# Tuning an antibody against a DUF1499 protein

The target, a DUF1499 domain-containing protein from Alphaproteobacteria: MPTASGIVDEPGGARGFLPMADAGAGLDRLAALVEATPRATRLAGSVDEGRITWVVRSAVWGFPDYVTAEAGPEGLAVWSRLRYGRSDLGMNRARLEAWFARL

The starting antibody Fv: VH: QVQLQQPGAELVRPGASVKLSCKASGYTSTNSNMNWFKQRPDQGLEWIGRIVYNSGRVHYNQKFKDKAILTVDRSSSTAYMQLSSLTSEDSAVYYCTRKDVKKGSPGGLEYWGQGTSVTVSS VL: DVVMTQTPLSLPVSLGDQASISCRSSQTIKKFLGESLLHWYLQKPGQSPKLLIYKASNRFSGVPDRFSGSGSGTDFTLKISRVEAEDLGVYFCSQSSRLPITFGGGTKLEIK

Predicted structure:
């Protein structure tokens, strides 16, 4: 589980939590950021449902990363991870850091 | 630890407007929102809406979007709800609640004002 | 809107009795981080509601362990293992998973 507004590494991914009084607005803004990312596609969910999952594919081989975000009364939780393998060389953490900085 | 001060009563005439206040004291955070509720005898609690302190963004219950206007004054730590075009249907107790967001916060509404009794009379 | 239905509407008890209150929702209560966004409040006469149980089963700070909450999906229960005089009042369940936030109609816990 992520701490406070921290980001926590895990094998093949990262989890982040951003305490937010308006996590629905945060989820909407995050969706705009993710969907502006090349090769990102929404798989499921909506802001109204409070949960969205995207796939983000690599340029060359199309390897998928999954991004799931969930808005709740305590804030916005985001999990970014590879579908395959266990090492992302810090890319999922960096991705979350970049998005959280813009929220 | 957070205390929410509301005036105890307001007496208003039909057709008028009233602006209800909810002042926070004690430890507070700007990462917070304020909710407003209406309670009439025998009718339970109705959510009117929520305002986010930092942005001023408001989410209204559709039922109240033409009745209530929520605002905040961050400099005084006070939230306001203006009710317009008052009728006897608006006679009720109105509560404010405050949600200060941090890790480990409960999912429910932990801080409640004592309520303002609004009476609309001819 | 998510309609919250509580039973019973009135629950007369003797002190020391076990009490059980049911709350059913018209739609599945959504979870956040694995916990249902369903909460319980107690309102004593002349007072504002006070949070008792949040996210179905978590006791709020200062709430005695004779209070317990359980349930998921559309069916939730609040139990009081041994009712004390300070427990009397009206109990409300509330869902916060979908706007508007909605409350059950209340259950009045009162002395026989």
């Amino acid at each position: 589980m992520p701490t406070a507004s921290g980001i926590v590494d895990e094998p093949g991914g990262a989890r982040g939590f951003l305490p937010m009084a308006d996590a629905g607005a945060g989820l909407d803004r995050l969706a705009a950021l993710v969907e502006a990312t090349p090769r990102a596609t929404r798989l499921a969910g909506s802001v109204d449902e409070g949960r969205i999952t995207w796939v983000v594919r690599s340029a060359v081989w199309g390897f998928p990363d999954y991004v799931t975000a969930e808005a709740g009364p305590e804030g916005l939780a985001v999990w970014s991870r590879l579908r395959y393998g266990r090492s992302d060389l810090g890319m999922n953490r960096a991705r979350l850091e970049a998005w959280f900085a813009r929220l | 630890q957070v205390q929410l001060q509301q005036p105890g009563a307001e007496l208003v005439r039909p057709g008028a407007s009233v602006k209800l206040s909810c002042k926070a004291s004690g430890y507070t955070s700007t990462n917070s929102n304020m909710n407003w509720f209406k309670q009439r005898p025998d009718q339970g609690l109705e959510w009117i809406g929520r305002i986010v302190y930092n942005s001023g963004r408001v989410h209204y219950n559709q039922k109240f979007k033409d009745k209530a206007i929520l605002t905040v004054d961050r400099s005084s730590s006070t939230a306001y709800m203006q009710l317009s075009s008052l009728t006897s249907e608006d006679s009720a107790v109105y509560y404010c609640t405050r949600k200060d967001v941090k890790k480990g916060s409960p999912g429910g509404l932990e801080y409640w004002g004592q309520g303002t009794s609004v009476t609309v009379s001819s | 809107d998510v309609v919250m239905t509580q039973t019973p509407l009135s629950l007369p008890v003797s002190l020391g009795d076990q009490a059980s209150i049911s709350c059913r929702s018209s739609q599945t209560i959504k979870k956040f981080l694995g916990e249902s966004l369903l909460h319980w409040y107690l309102q004593k006469p002349g007072q504002s509601p006070k949070l008792l149980i949040y996210k179905a089963s978590n006791r709020f700070s200062g709430v005695p362990d004779r209070f317990s909450g359980s349930g998921s999906g559309t069916d939730f229960t609040l139990k009081i293992s041994r009712v004390e005089a300070e427990d009397l009042g009206v109990y409300f369940c509330s869902q916060s998973s979908r706007l508007p936030i909605t409350f059950g109609g209340g259950t009045k816990l009162e002395i026989k």

The site centered on two target loops, one carrying Ala21 and Asp22, the other Pro73 and Glu74, along with neighboring strands. The heavy chain mostly faced the first loop and the light chain the second. Below, antibody residues are labeled heavy or light, and unlabeled residues are the target's. Numbering is sequential along each chain.

All structures and binding effects here were computed, and none was tested experimentally. Each round was built on, and compared with, the best design so far.

## The heavy chain at Pro19 and Ala21

Round 1 tried heavy N31V+V101T. Heavy Asn31 had hydrogen-bonded to the backbone of Pro19 and Ala21, while heavy Val101 lay against Pro19, Met20, Ala21 and Glu74. The pair seemed to leave predicted affinity far lower. No reliable pose emerged, but removing a hydrogen-bonding amide and making a greasy contact polar could both have hurt.

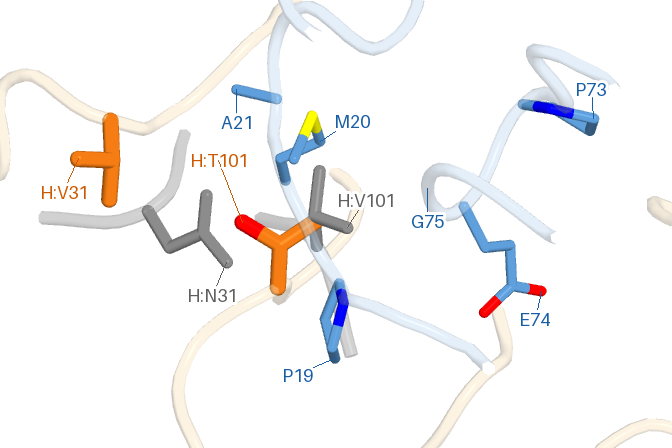
Heavy N31V+V101T near Pro19, Ala21 and Glu74, with old side chains gray, new ones orange and target residues blue. Only one of the repeated predictions is pictured each time, with dashes for its possible hydrogen bonds; some don't hold up in repeat predictions, and the text doesn't count them.

Round 2 brought heavy N31D+H59Q, changing the same asparagine and a histidine that grazed Asp22. The computed verdict was an impaired binder. Heavy Asp31 touched Ala21 without the backbone bonds, and heavy Gln59 made no lasting contact. Heavy Val101 and light Phe32 also let go of Glu74.

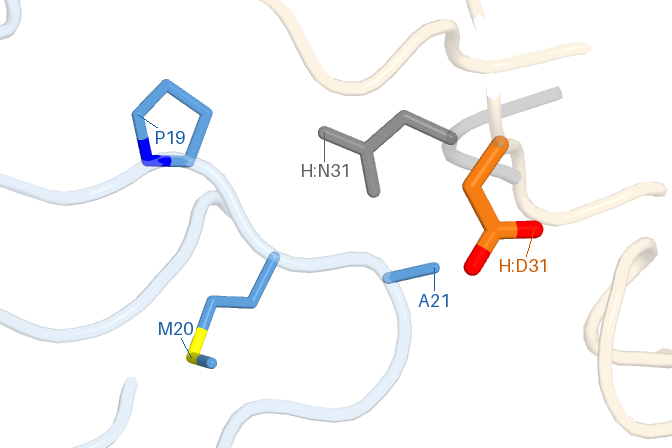
Heavy N31D beside Pro19, Met20 and Ala21.

Round 3 examined heavy N31D alone, again replacing the amide bonded to Pro19 and Ala21. Predicted binding was diminished, and the pose was uncertain. Proline's backbone can only accept a hydrogen bond, and aspartate has none to donate, which may explain the cost.

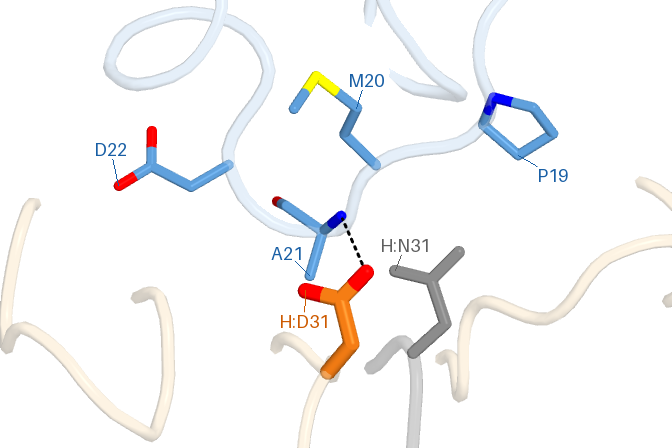
Heavy N31D along the stretch from Pro19 to Asp22.

## Asp22 and the Pro73 loop

Round 4 combined heavy V52Y+light L37R. The old valine had rested on Asp22 and the leucine on Pro73. This variant was expected to bind far less tightly. Without a dependable pose, crowding by the tyrosine and a charge against the proline ring remained only possible causes.

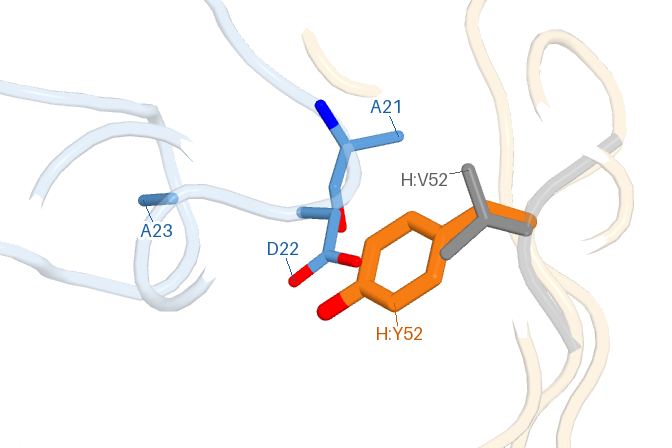
Heavy V52Y, laid onto the earlier pose, near Ala21, Asp22 and Ala23.

Round 5 paired heavy N31Y+light F32H. Heavy Asn31 held the backbone at Pro19 and Ala21, and light Phe32 covered Phe17 and the run from Glu70 to Glu74. Incorporating both was predicted to reduce affinity sharply. The complex could not be modeled with confidence; losing either the amide or the broad hydrophobic contact might have been responsible.

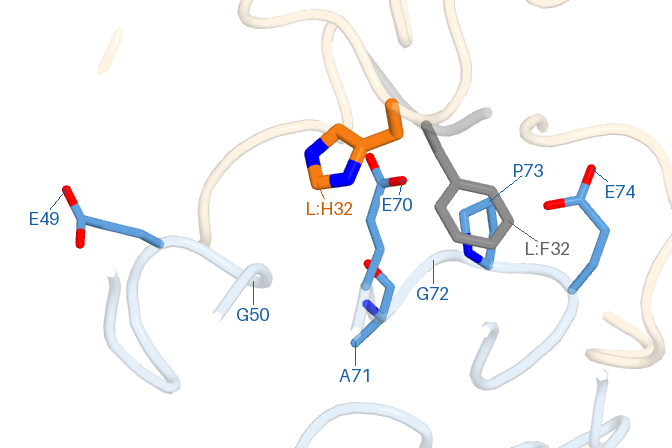
Light F32H, laid onto the earlier pose, beside Glu70 through Glu74.

Round 6 tested light E35Q+L37Y. Light Glu35 had no regular partner, and light Leu37 touched Pro73. Predicted affinity increased, and both mutations were carried forward. Light Tyr37 spanned Pro73 and Glu74, and light Lys31 gained a salt bridge to Glu70, although light Phe32 left Phe17, Ala71 and Gly72. Light Gln35 stayed clear of the target. The wider ring may have helped, as may removing a negative charge from a loop facing acidic residues.

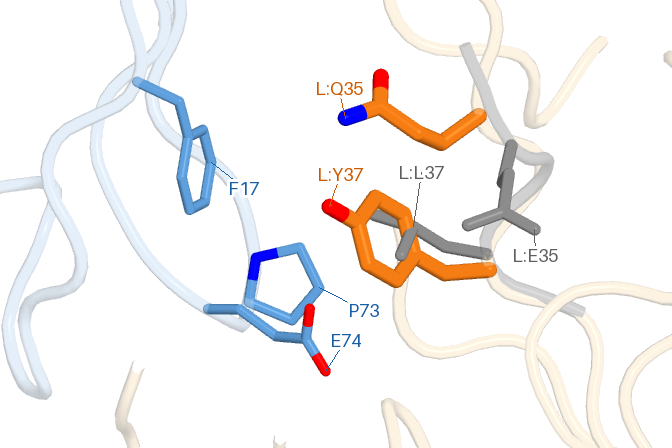
Light E35Q+L37Y near Phe17, Pro73 and Glu74, with the old binder laid onto the new pose.

## The target's N-terminus and Glu74

Round 7 introduced heavy S32A+K103Y. The serine had brushed Ala21, and the lysine Ala4 and Pro19. The pair seemed to leave predicted affinity about where it was, and was not kept. Heavy Ala32 still only skimmed Ala21, while heavy Tyr103 settled against Ala4, Ser5 and Pro19, extra contact that brought no evident benefit.

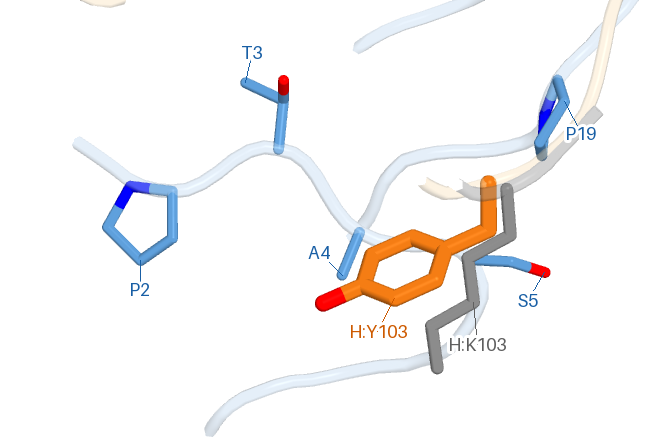
Heavy K103Y near Ala4, Ser5 and Pro19.

Round 8 made light K55H, replacing a lysine that formed a salt bridge with Glu74. The modeled verdict was an improved binder, and the mutation stayed. Light His55 both hydrogen-bonded to Glu74 and lay against it. The backbone of heavy Gly108 also bonded to Glu74, and light Leu33 reached Trp79. A compact ring may have seated the glutamate better than a long, flexible lysine did.

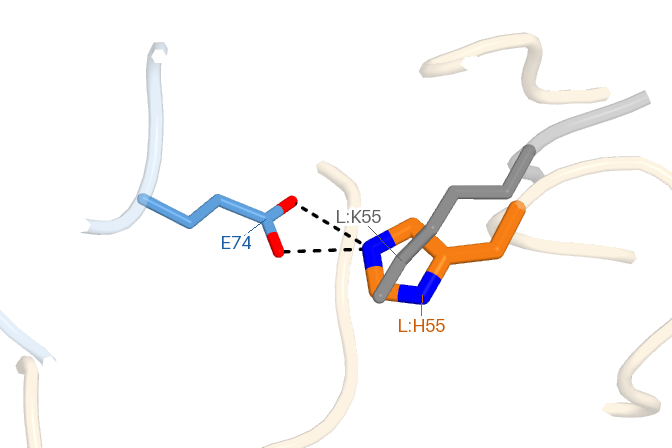
Light K55H beside Glu74.

## Heavy CDR1 and CDR3

Round 9 examined heavy N33V+K102P. Heavy Asn33 had hydrogen-bonded to the Ala21 backbone, while heavy Lys102 had no consistent contact. Predicted binding was greatly diminished. Heavy Val33 still touched Ala21, but its side chain could not hydrogen-bond, a plausible cause. Heavy Pro102 stayed off the target, and light His55 lost its close fit against Glu74.

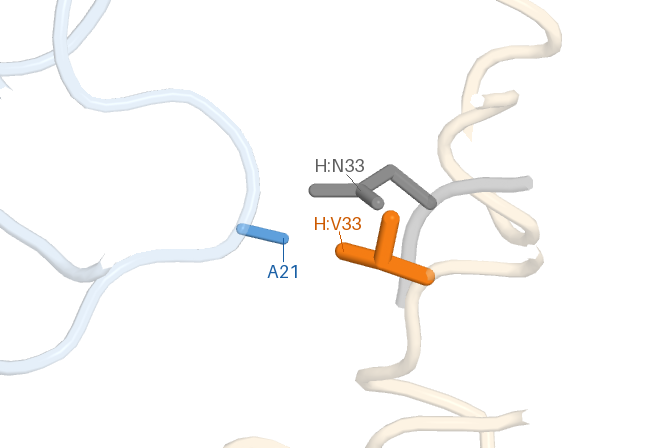
Heavy N33V beside Ala21.

Round 10 combined heavy K99H+K102P. Heavy Lys99 by then only grazed Glu74, and heavy Lys102 touched nothing steadily. The variant was expected to bind more tightly and became the best design so far. Heavy His99 merely brushed Pro73 and Glu74, and heavy Pro102 remained apart. The new contacts came from light Leu33, which met Thr68 and Ala69 and made a backbone hydrogen bond to Glu70. A reshaped or stiffer CDR3 may have shifted the fit, though neither mutation was tested alone.

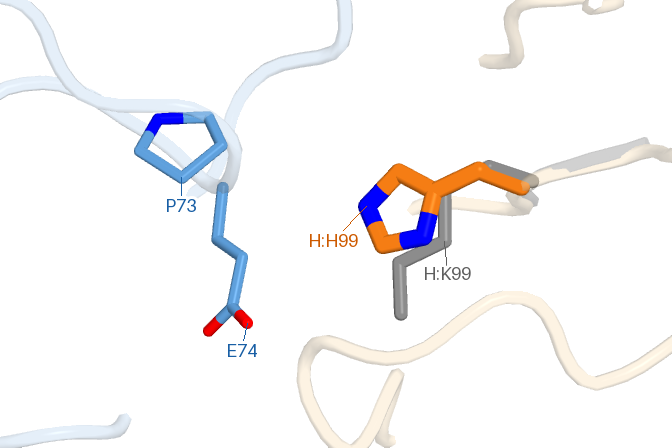
Heavy K99H near Pro73 and Glu74.

Round 11 returned to heavy K103Y, by itself, when the lysine had no lasting contact. Incorporating it was predicted to reduce affinity. The tyrosine reached Ser5, but light Leu33 lost Thr68, Ala69 and Glu70. Those contacts had not yet formed in round 7, which may be why the mutation appeared harmless there.

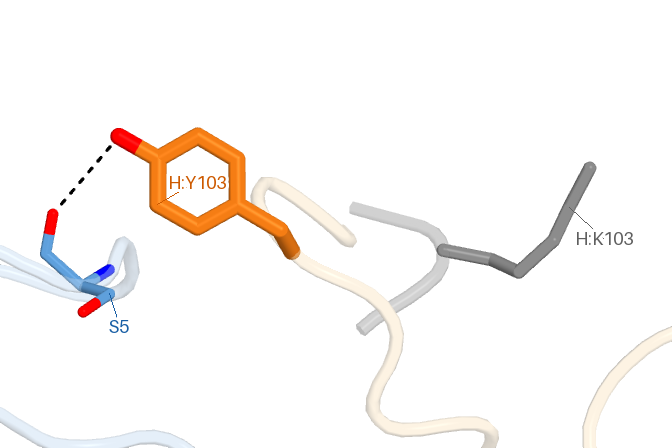
Heavy K103Y near Ser5, with the old binder laid onto the new pose.

## Around Ala21

Round 12 tried heavy V52I, enlarging the valine that leaned on Asp22. Predicted affinity was roughly maintained, and the valine stayed. The isoleucine touched Ala21 as well as Asp22, suggesting room for an extra methylene but little reward for it.

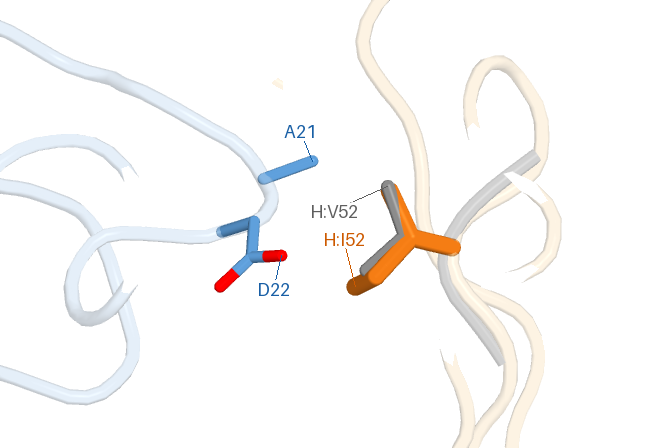
Heavy V52I beside Ala21 and Asp22.

Round 13 revisited heavy N31D, with the asparagine now bonded only to the Ala21 backbone. This seemed to leave predicted affinity about unchanged, and it was not adopted. Heavy Asp31 sat against Ala21 and kept the hydrogen bond. With no Pro19 bond left to lose, a side chain that only accepts hydrogen bonds may have sufficed.

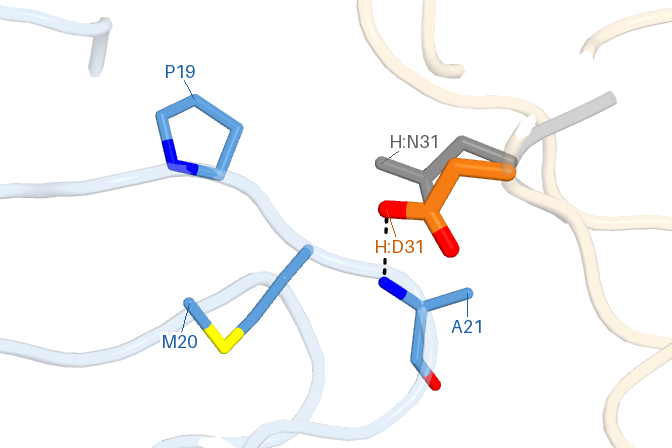
Heavy N31D near Pro19, Met20 and Ala21.

Round 14 joined heavy N33V+light K31N. The asparagine had held the Ala21 backbone, and the lysine had lain against Glu70. The computed verdict was a severely impaired binder. The pose shifted, leaving heavy Val33 against Ala21 without a hydrogen bond and light Asn31 skimming Phe17. Heavy Asn31 lost its Ala21 bond too. Together with round 9, this cast suspicion on heavy N33V, though it was never isolated.

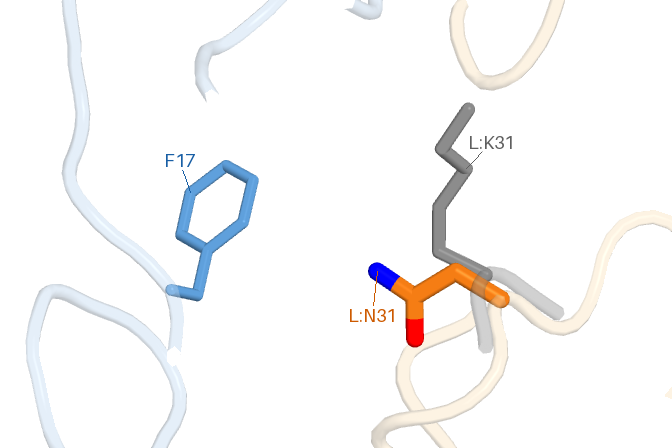
Light K31N near Phe17, with the old binder laid onto the new pose.

## The two target loops

Round 15 examined light Y37F, removing the hydroxyl from the ring that spanned Pro73 and Glu74. Predicted binding was diminished. Light Phe37 kept Glu74 but traded Pro73 for Phe17, and light Leu33 lost Thr68. The hydroxyl may have helped orient the ring, although no hydrogen bond to the target accounted for this.

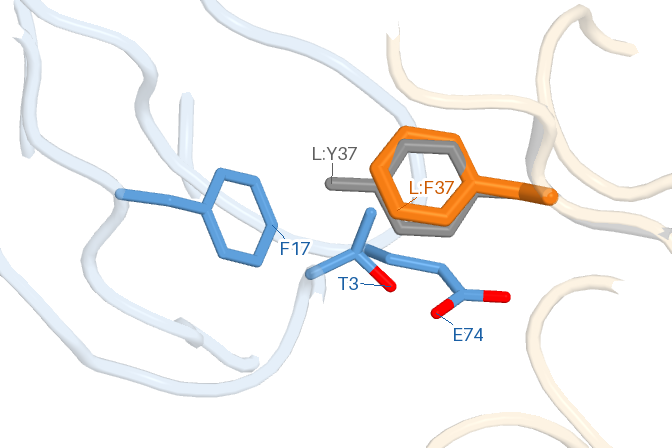
Light Y37F near Thr3, Phe17 and Glu74, with the old binder laid onto the new pose.

Round 16 tested heavy H99R+G108N. The histidine had lightly touched Pro73 and Glu74, and the glycine Glu74. The variant was expected to bind less tightly. Heavy Arg99 formed a salt bridge with Glu74, while heavy Asn108 found no partner. Light Leu33 again lost Thr68, Ala69 and Glu70, which may have outweighed the new charge pair.

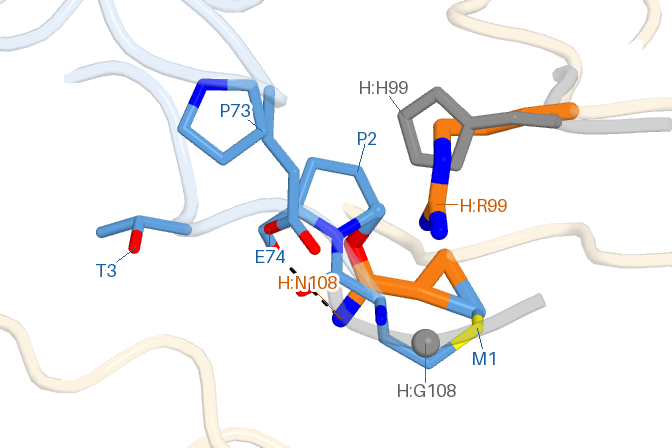
Heavy H99R+G108N near Pro73, Glu74 and Met1 through Thr3.

Round 17 made heavy N33D, swapping the amide bonded to the Ala21 backbone for a carboxylate. Incorporating it was predicted to reduce affinity. Heavy Asp33 only brushed Ala21, and light Leu33 slipped off Ala69. Like valine, aspartate lacks a side-chain donor, which this position probably needed.

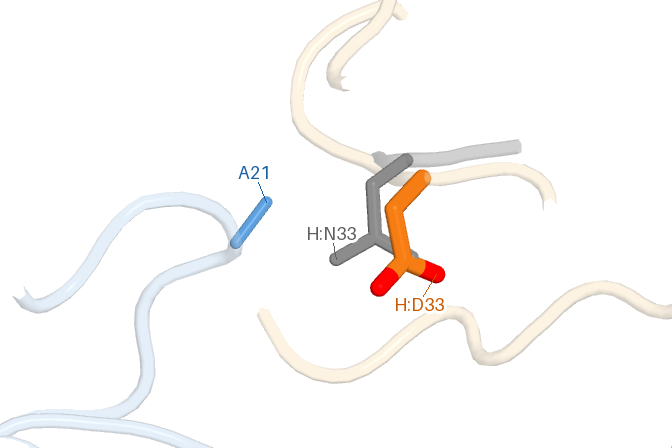
Heavy N33D beside Ala21.

## What this target wants

The best design overall came from round 10 and carried light E35Q+L37Y+K55H with heavy K99H+K102P. It was predicted to bind far better than the start, with moderate confidence in the modeled interface.

Its sequence: VH: QVQLQQPGAELVRPGASVKLSCKASGYTSTNSNMNWFKQRPDQGLEWIGRIVYNSGRVHYNQKFKDKAILTVDRSSSTAYMQLSSLTSEDSAVYYCTRHDVPKGSPGGLEYWGQGTSVTVSS VL: DVVMTQTPLSLPVSLGDQASISCRSSQTIKKFLGQSYLHWYLQKPGQSPKLLIYHASNRFSGVPDRFSGSGSGTDFTLKISRVEAEDLGVYFCSQSSRLPITFGGGTKLEIK

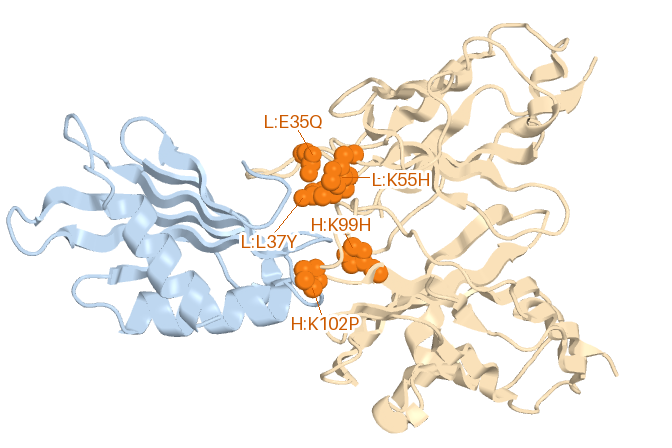
The whole final complex, with the target pale blue, the binder pale orange and side chains that differ from the start as orange spheres.

On the heavy chain, the predictions favored hydrogen bonds to the Ala21 backbone, from asparagine at heavy 33 and preferably at heavy 31, where aspartate was tolerated only in the later design. Valine or isoleucine suited heavy 52, beside the salt bridge from heavy Arg57 to Asp22, while heavy Val101 covered Pro19 and Met20. Histidine at heavy 99 and proline at heavy 102 were favored as a pair.

On the light chain, they favored tyrosine at light 37 over Pro73 and Glu74, and histidine at light 55 bonded to Glu74. Light Lys31, Phe32 and Leu33 held the strands around Glu70, with the leucine providing broad hydrophobic contact from Thr68 to Trp79.

The modeled results argued against removing the donor at heavy 33 or the hydroxyl at light 37, and against adding peripheral contacts or salt bridges at the price of dislodging light Leu33.